# Nanobody design against phosphocarrier protein HPr

The target was the phosphocarrier protein HPr from Nonomuraea cavernae.

Target sequence: MWGMSCSDGIKSGFRHGSGWSGPAHEEDRMPERKVTVVAEVGLHARPAATFVRAATKAPMDVTVAKVPGGDPINAKSILQILALDVRQDETIVIKAEGKGADEVLDELAKIAGSP

Starting nanobody (binder), numbered sequentially: QVQLQESGGGLVQAGGSLRLSCAASGRTFGVYVMAWFRQTPGKEREFVAAIDLYSGEALYADSVKGRLTISRGNAKNTVSLQMNVLKPDDTAVYYCAAVRRTPDSMNIYWGQGTQVTVSS

Modelled complex:
Amino acid sequence: MWGMSCSDGIKSGFRHGSGWSGPAHEEDRMPERKVTVVAEVGLHARPAATFVRAATKAPMDVTVAKVPGGDPINAKSILQILALDVRQDETIVIKAEGKGADEVLDELAKIAGSP
Amino acid sequence: QVQLQESGGGLVQAGGSLRLSCAASGRTFGVYVMAWFRQTPGKEREFVAAIDLYSGEALYADSVKGRLTISRGNAKNTVSLQMNVLKPDDTAVYYCAAVRRTPDSMNIYWGQGTQVTVSS
Repeated sequence: MWGMSCSDGIKSGFRHGSGWSGPAHEEDRMPERKVTVVAEVGLHARPAATFVRAATKAPMDVTVAKVPGGDPINAKSILQILALDVRQDETIVIKAEGKGADEVLDELAKIAGSP
Repeated sequence: QVQLQESGGGLVQAGGSLRLSCAASGRTFGVYVMAWFRQTPGKEREFVAAIDLYSGEALYADSVKGRLTISRGNAKNTVSLQMNVLKPDDTAVYYCAAVRRTPDSMNIYWGQGTQVTVSS
């Protein structure tokens, strides 16, 4: 009766090695992507505008910070993205939470990492 | 589509002051953020200051806080950069940028730059 199928996230959340390879529960992971900006202009000109436009379409809050140690800023604000001053070869971390966050993060990382 | 004209650059002694101005013209509907960047020879262009033209909110690079002030100008789509207590390290070409947003697009436009030289 107490099948593992029913409870729990116990068995399913463990993974442990159980053979479940499904998506992790959001509380179990901090959705993020680290990406190195390779464009010669950094995240200033067209890449910055493209990035913010995509972030604005996201249904959840999205933050960006320089790695290491940077304070997070609102990825939906062109003002804050410009002020972050991301240059070529610098690495940023993009974070978002909630349903659909991985898809948003994949898109934004692709934009930020494009030459 | 958006043209930016910087003015006010020049030569100034260390400790002195200068005011830069930038005006956006052309297809300016949707311009809502303007900014200053600067570039020294052999280095990448770096952020100086930006302002939201509607709210007046401004952000600054740490290296210029307390010395440089961005503000909206009297004419629409115009900003200025008041530069005080200038140091030789502030010597650079200063570029104005403008961000234009429409329902279908967002673009960043750049000016030609104005030289600021701070002598020892």

All structures and binding outcomes described here came from computational prediction and were not measured.

## 1. V33Y

Val33, in the binder's CDR1, packed against Ile78 on a target helix. Swapping it for tyrosine was predicted to impair binding severely, and the starting design remained the parent sequence. The mutant could not be placed on the target reliably. A large aromatic ring may not fit where the compact valine met Ile78.

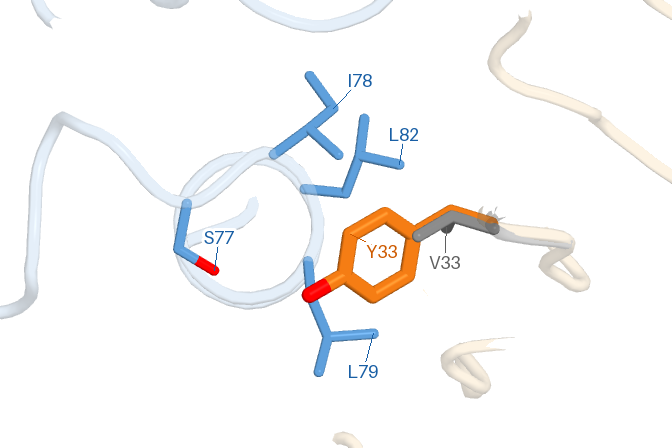
V33Y laid onto the parent's pose near target Ser77, Ile78, Leu79 and Leu82, with the old side chain gray, the new one orange and target residues blue. The close-ups each come from a single predicted structure, whose polar contacts are dashed; the text counts only contacts that most of the models share.

## 2. A50K and N107H

The binder's Ala50 (CDR2) only grazed target Leu79, and its Asn107 (CDR3) lightly brushed target Ala49. Predicted binding was much weaker with these swaps, and both were dropped. No dependable binding pose emerged. A long, charged lysine might be awkward beside the nonpolar Leu79, but its effect could not be separated from the histidine's.

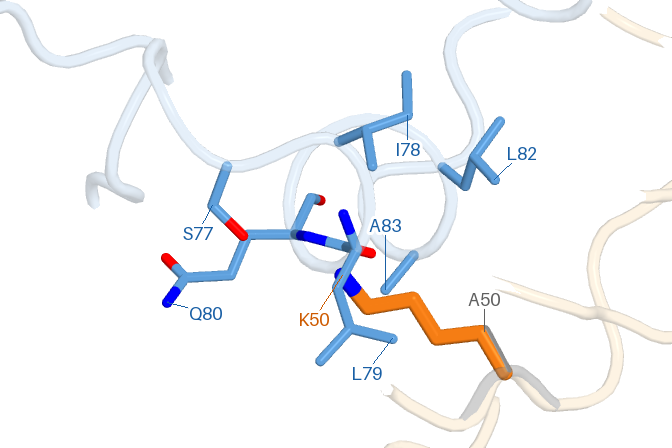
A50K overlaid on the parent's pose, with target residues Ser77 to Gln80, Leu82 and Ala83.

## 3. Y32M and S105A

Tyr32 in CDR1 rested on target Ile78, while Ser105 in CDR3 had only marginal contact with target Arg53. The pair was expected to reduce affinity sharply, so the parent sequence stood. The mutant's position on the target was uncertain. Replacing a rigid ring with flexible methionine may have loosened the packing on Ile78, though the alanine could also have contributed.

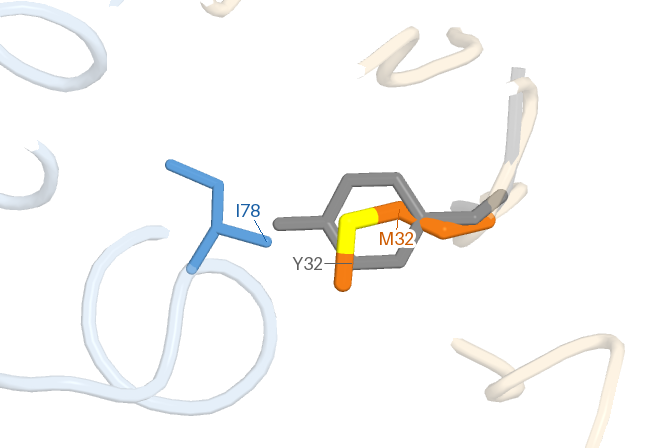
Y32M beside target Ile78.

## 4. M106E and N107D

These swaps put two acidic residues into CDR3, where Met106 had packed on target Ala49 and Val52, and Asn107 had skimmed Ala49. Together they were predicted to improve binding, and this mutant became the parent sequence.

Glu106 kept the Ala49 contact but lost Val52, Asp107 still only skimmed Ala49, and the binder's framework Trp110 gained packing on target Ala45. Negative charge may suit this target helix, which carries Arg46 and Arg53. However, neither new residue showed a salt bridge in this model, and neither could be credited alone.

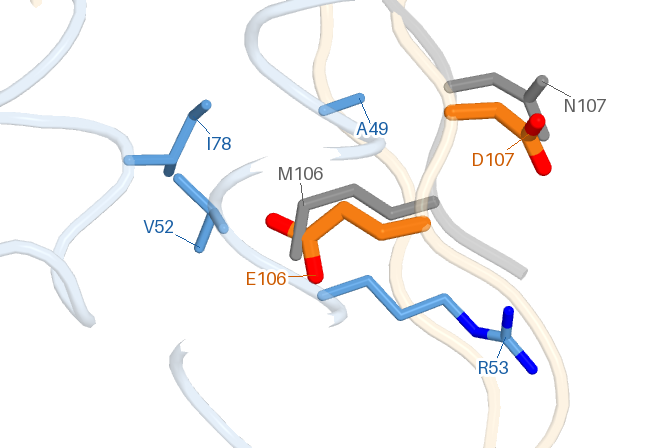
M106E and N107D with target Ala49, Val52, Arg53 and Ile78.

## 5. V99Y

Val99 in CDR3 was another binder residue lying against target Ile78. Tyrosine here was expected to hurt binding badly and was not kept.

Tyr99 reached target Leu82 as well as Ile78. Meanwhile, the binder's Phe37 lost its packing on Leu82, and its Glu44 and Phe47 lost hydrogen bonds involving the backbone, to target Gln88 and Asp85 respectively. The ring may have been too bulky for the site, changing how the nanobody sat.

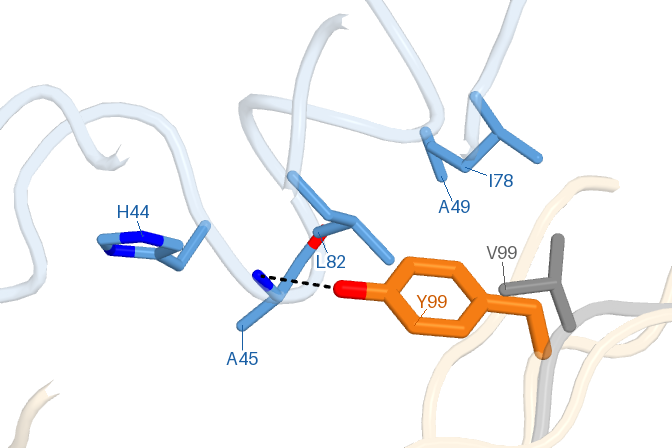
V99Y among target His44, Ala45, Ala49, Ile78 and Leu82.

## 6. S105E and E106I

In CDR3, Ser105 lay just within reach of target Arg53, and Glu106 packed on target Ala49. The double swap was predicted to strengthen binding, and both changes entered the parent sequence, alongside Asp107.

Glu105 formed a salt bridge with Arg53, while Ile106 packed on Ala49, Val52 and Arg53. Moving the acid along by one position plausibly gave each residue a better partner, with the carboxylate facing the arginine and a hydrophobic side chain covering the helix surface. Their separate contributions were unknown.

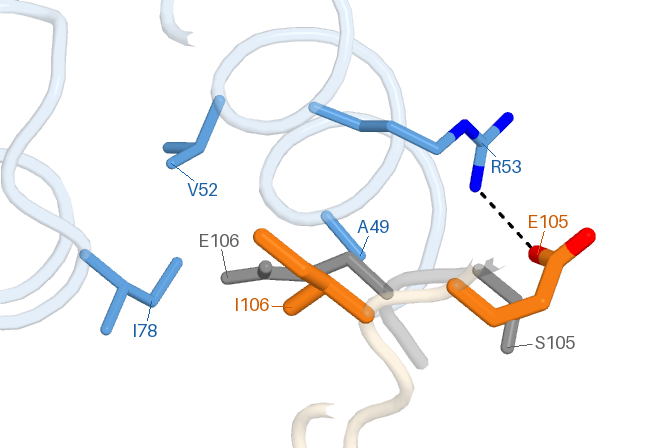
S105E and E106I facing target Ala49, Val52, Arg53 and Ile78.

## 7. Y32F and E105S

This mutant removed the hydroxyl from the binder's Tyr32, which lay on target Ile78, and returned Glu105, the partner of target Arg53, to serine. Predicted binding became far weaker, and neither swap was retained. No credible pose was found. Losing the salt bridge may have mattered, but earlier designs had docked with Ser105, so the missing hydroxyl was also a suspect.

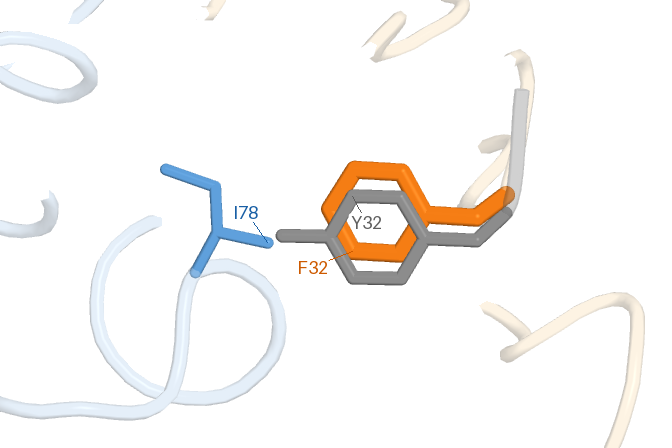
Y32F next to target Ile78.

## 8. I51F and I106F

Two binder isoleucines became phenylalanines. Ile51 in CDR2 had hardly touched target Leu79, whereas Ile106 in CDR3 had covered target Ala49, Val52 and Arg53. The combination was predicted to weaken binding greatly, leaving the parent sequence unchanged.

Phe51 remained peripheral, and Phe106 kept the same packing partners while adding a backbone hydrogen bond with Arg53. The binder's Ala50 gained packing on Leu79, and its Asp107 paired with target Arg46. However, the Glu105 salt bridge to Arg53 disappeared, as did Trp110's packing on target Ala45. Either ring could have forced an unfavorable rearrangement.

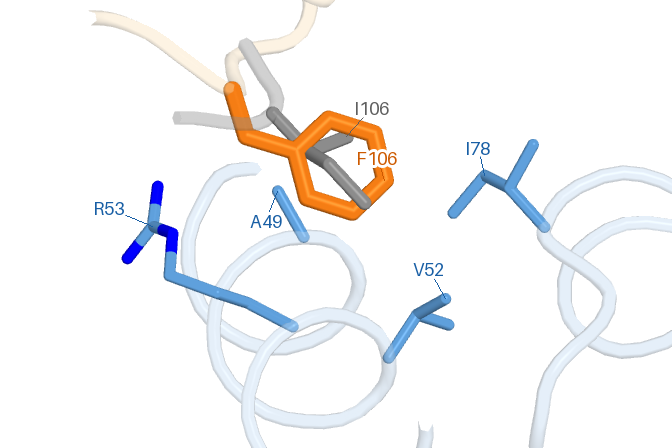
I106F with target Ala49, Val52, Arg53 and Ile78.

## 9. I108W

Ile108 in CDR3 sat against target Ala45 and Ala49. Tryptophan in its place was expected to enhance affinity, and the swap was carried into the parent sequence.

Trp108 kept Ala45 and traded Ala49 for target Leu82, while the binder's Phe47 gained packing on target His44. The broad indole probably filled nonpolar space between the Ala45 loop and the Leu82 helix. The binder's Phe37, Glu44 and Phe47 lost the same contacts as with V99Y, suggesting that those losses alone had not explained that earlier outcome.

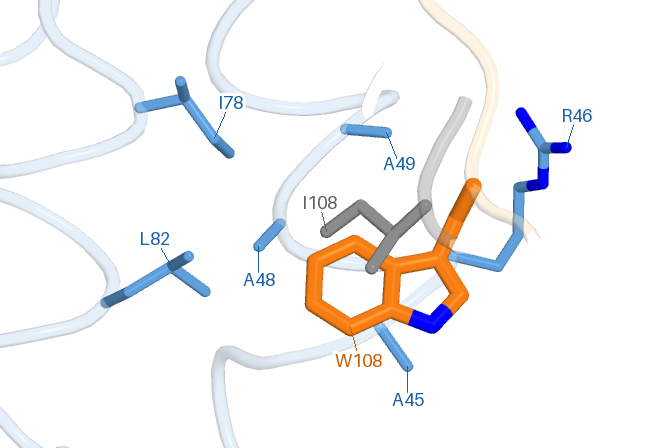
I108W amid target Ala45, Arg46, Ala48, Ala49, Ile78 and Leu82.

## 10. I106V

This swap trimmed one carbon from the binder's Ile106, which packed on target Ala49, Val52 and Arg53. The shorter residue was predicted to impair binding, so isoleucine stayed.

Val106 no longer reached Val52. The binder's Val99 also lost its packing on target Ile78, although Trp108 picked up target Arg46. In this setting, isoleucine's extra reach seemed to help seat CDR3 along the helix.

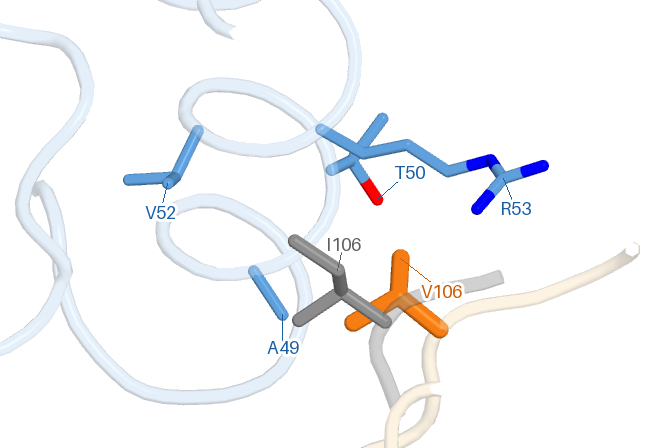
I106V with target Ala49, Thr50, Val52 and Arg53.

## 11. V33Y and L59G

The binder's Val33 touched target Ile78, and its Leu59 in CDR2 lay across target Leu79, Gln80 and Ala83. A steep drop in affinity was expected from swapping both, and the mutant was set aside. It had no well-defined pose. V33Y alone had done the same to the starting design, and glycine probably compounded the problem by removing a hydrophobic side chain from the interface.

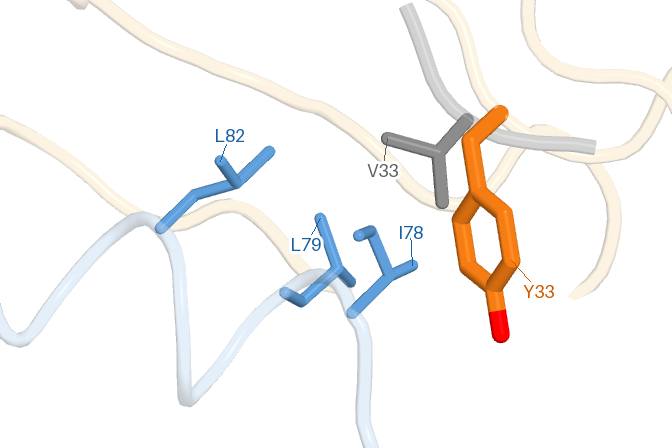
V33Y near target Ile78, Leu79 and Leu82.

## 12. D52Y

The binder's Asp52, in CDR2, made only glancing contact with target Leu79. Tyrosine at this position was predicted to weaken binding drastically and was discarded. The complex could not be modelled with confidence. Such a faint original contact did not explain the result, though the aspartate may have supported the shape of CDR2.

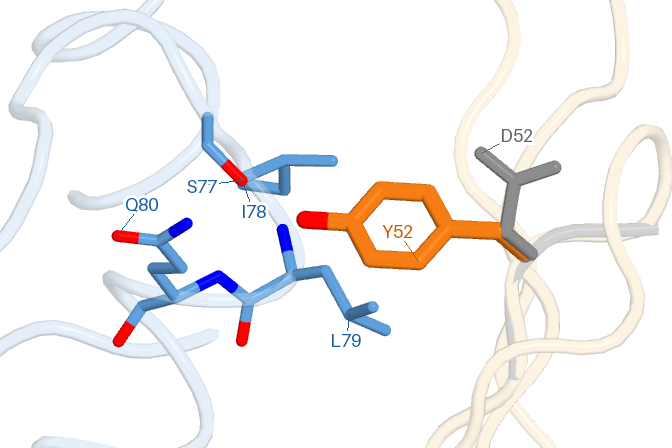
D52Y superimposed on the parent's pose, with target Ser77, Ile78, Leu79 and Gln80.

## 13. D52L and E57D

Both swaps were in CDR2 near target Leu79, which Asp52 brushed and Glu57 packed against. Predicted binding was much weaker, and the parent sequence was retained. Again the placement was unreliable. Leucine's result fitted a structural role for the binder's Asp52, but shortening Glu57 could also have removed useful packing.

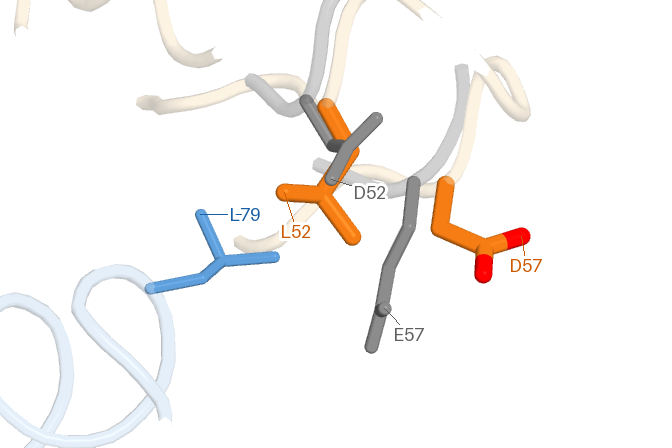
D52L and E57D beside target Leu79.

## 14. Y32L and D107Y

The binder's Tyr32 packed on target Ile78, and in the current parent sequence Asp107 formed a salt bridge with target Arg46. Replacing both was expected to hurt binding substantially, and neither change went forward.

Neither Leu32 nor Tyr107 held a consistent contact with the target, and the binder's Phe47 lost target His44. Giving up both hydrophobic packing and a charge pair was a likely cause, with the share of each unresolved.

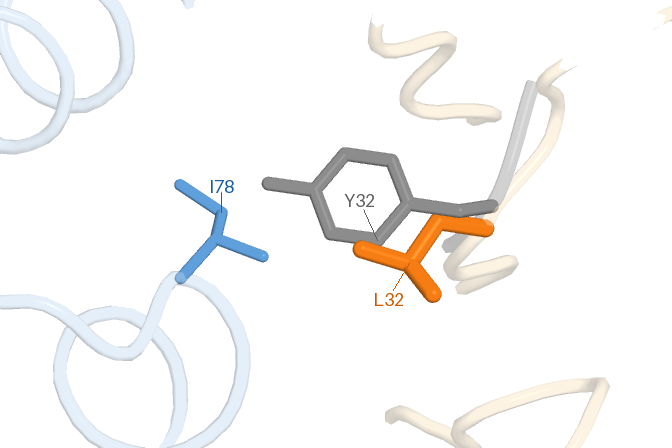
Y32L alongside target Ile78.

## 15. L59W

Leu59 in CDR2 covered Leu79, Gln80 and Ala83 on a target helix. Enlarging it to tryptophan was predicted to reduce affinity, so leucine was kept. Trp59 touched the same target residues, leaving no clear explanation in the contacts. The larger ring may simply have fitted less well on a surface that leucine already covered.

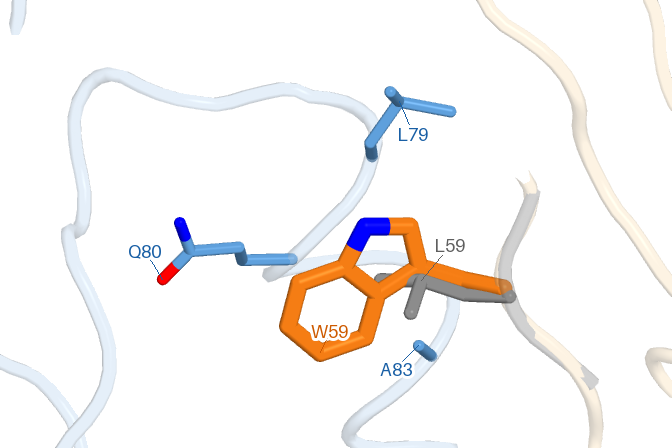
L59W against target Leu79, Gln80 and Ala83.

## 16. V99F

The binder's Val99, packed on target Ile78, was swapped for phenylalanine. This was predicted to impair binding strongly, and valine remained.

Like tyrosine before it, Phe99 contacted both Ile78 and Leu82 on the target, and this time the binder's Phe47 lost target His44. Similar outcomes with and without a hydroxyl pointed to ring bulk as the likely problem.

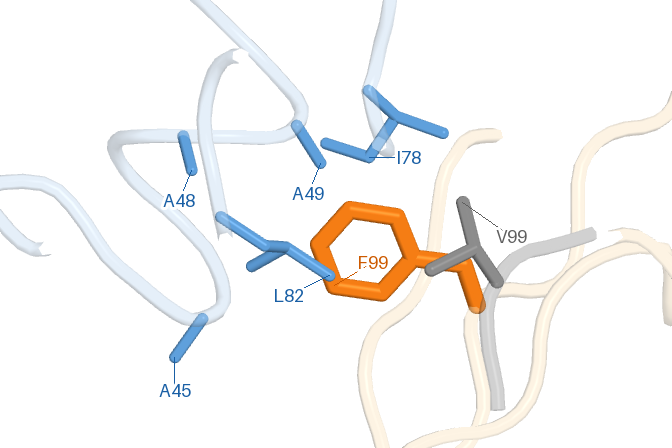
V99F among target Ala45, Ala48, Ala49, Ile78 and Leu82.

## 17. Y32M and V99I

The binder's Tyr32 and Val99 both packed on target Ile78. With methionine and isoleucine in their places, predicted binding was far weaker, and the parent sequence was left as it was.

Ile99 stayed on Ile78, but Met32 made no lasting target contact. A new hydrogen bond from the binder's Arg101 to target Thr56 did not compensate. Loss of the tyrosine was a plausible cause, though the slightly larger residue at 99 could not be cleared.

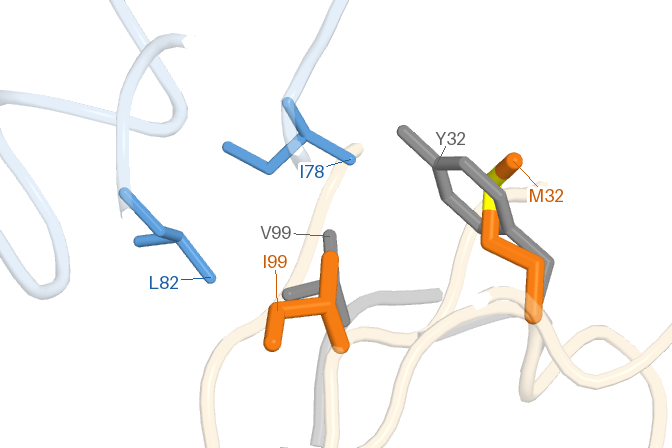
Y32M and V99I with target Ile78 and Leu82.

## Final design

The best design was the mutant from step 9. It differed from the start by S105E, M106I, N107D and I108W, all in CDR3. Its predicted binding was much stronger than the starting nanobody's, and its interface was modelled with confidence.

Final sequence: QVQLQESGGGLVQAGGSLRLSCAASGRTFGVYVMAWFRQTPGKEREFVAAIDLYSGEALYADSVKGRLTISRGNAKNTVSLQMNVLKPDDTAVYYCAAVRRTPDEIDWYWGQGTQVTVSS

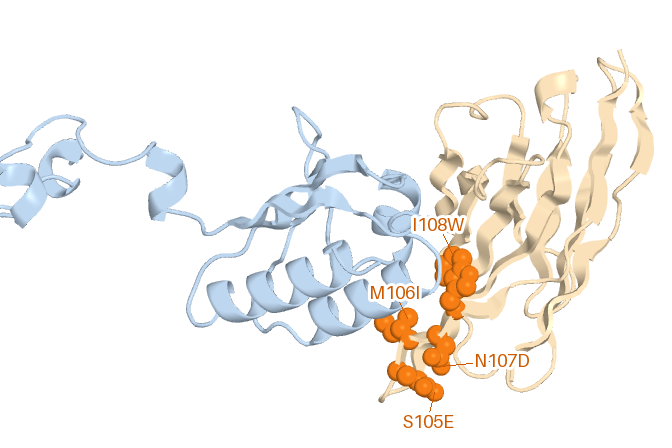
The final complex, with the target pale blue, the binder pale orange and side chains that differ from the start as orange spheres.

## What the predictions favored against HPr

On the target helix bearing Arg46, Ala49, Val52 and Arg53, the predictions favored acidic CDR3 residues around a medium-sized hydrophobic one. Ile106 reached Val52 where valine fell short, Asp107 paired with Arg46, and Asp104 made a backbone hydrogen bond with Arg53. Glu105's salt bridge to Arg53 was less certain, as it was not among the final model's contacts.

Added bulk was favored at binder position 108, where tryptophan spanned target Ala45 and Leu82. Around it, the binder's Trp110 packed on Ala45, Phe37 on His44, and Phe47 on His44, Leu82 and Ala83. The binder's Glu46 also formed a salt bridge with target Arg87.

At target Ile78 and Leu79, the predictions favored the original binder residues: small valines at 33 and 99, Tyr32 on Ile78, and Glu57 and Leu59 on Leu79. They argued against aromatic rings at 33, 52 and 99 and, less strongly, tryptophan at 59. Every mutant lacking Tyr32 was predicted to bind far more weakly, although each carried a second swap. Even the lightly contacting Asp52 appeared best left alone.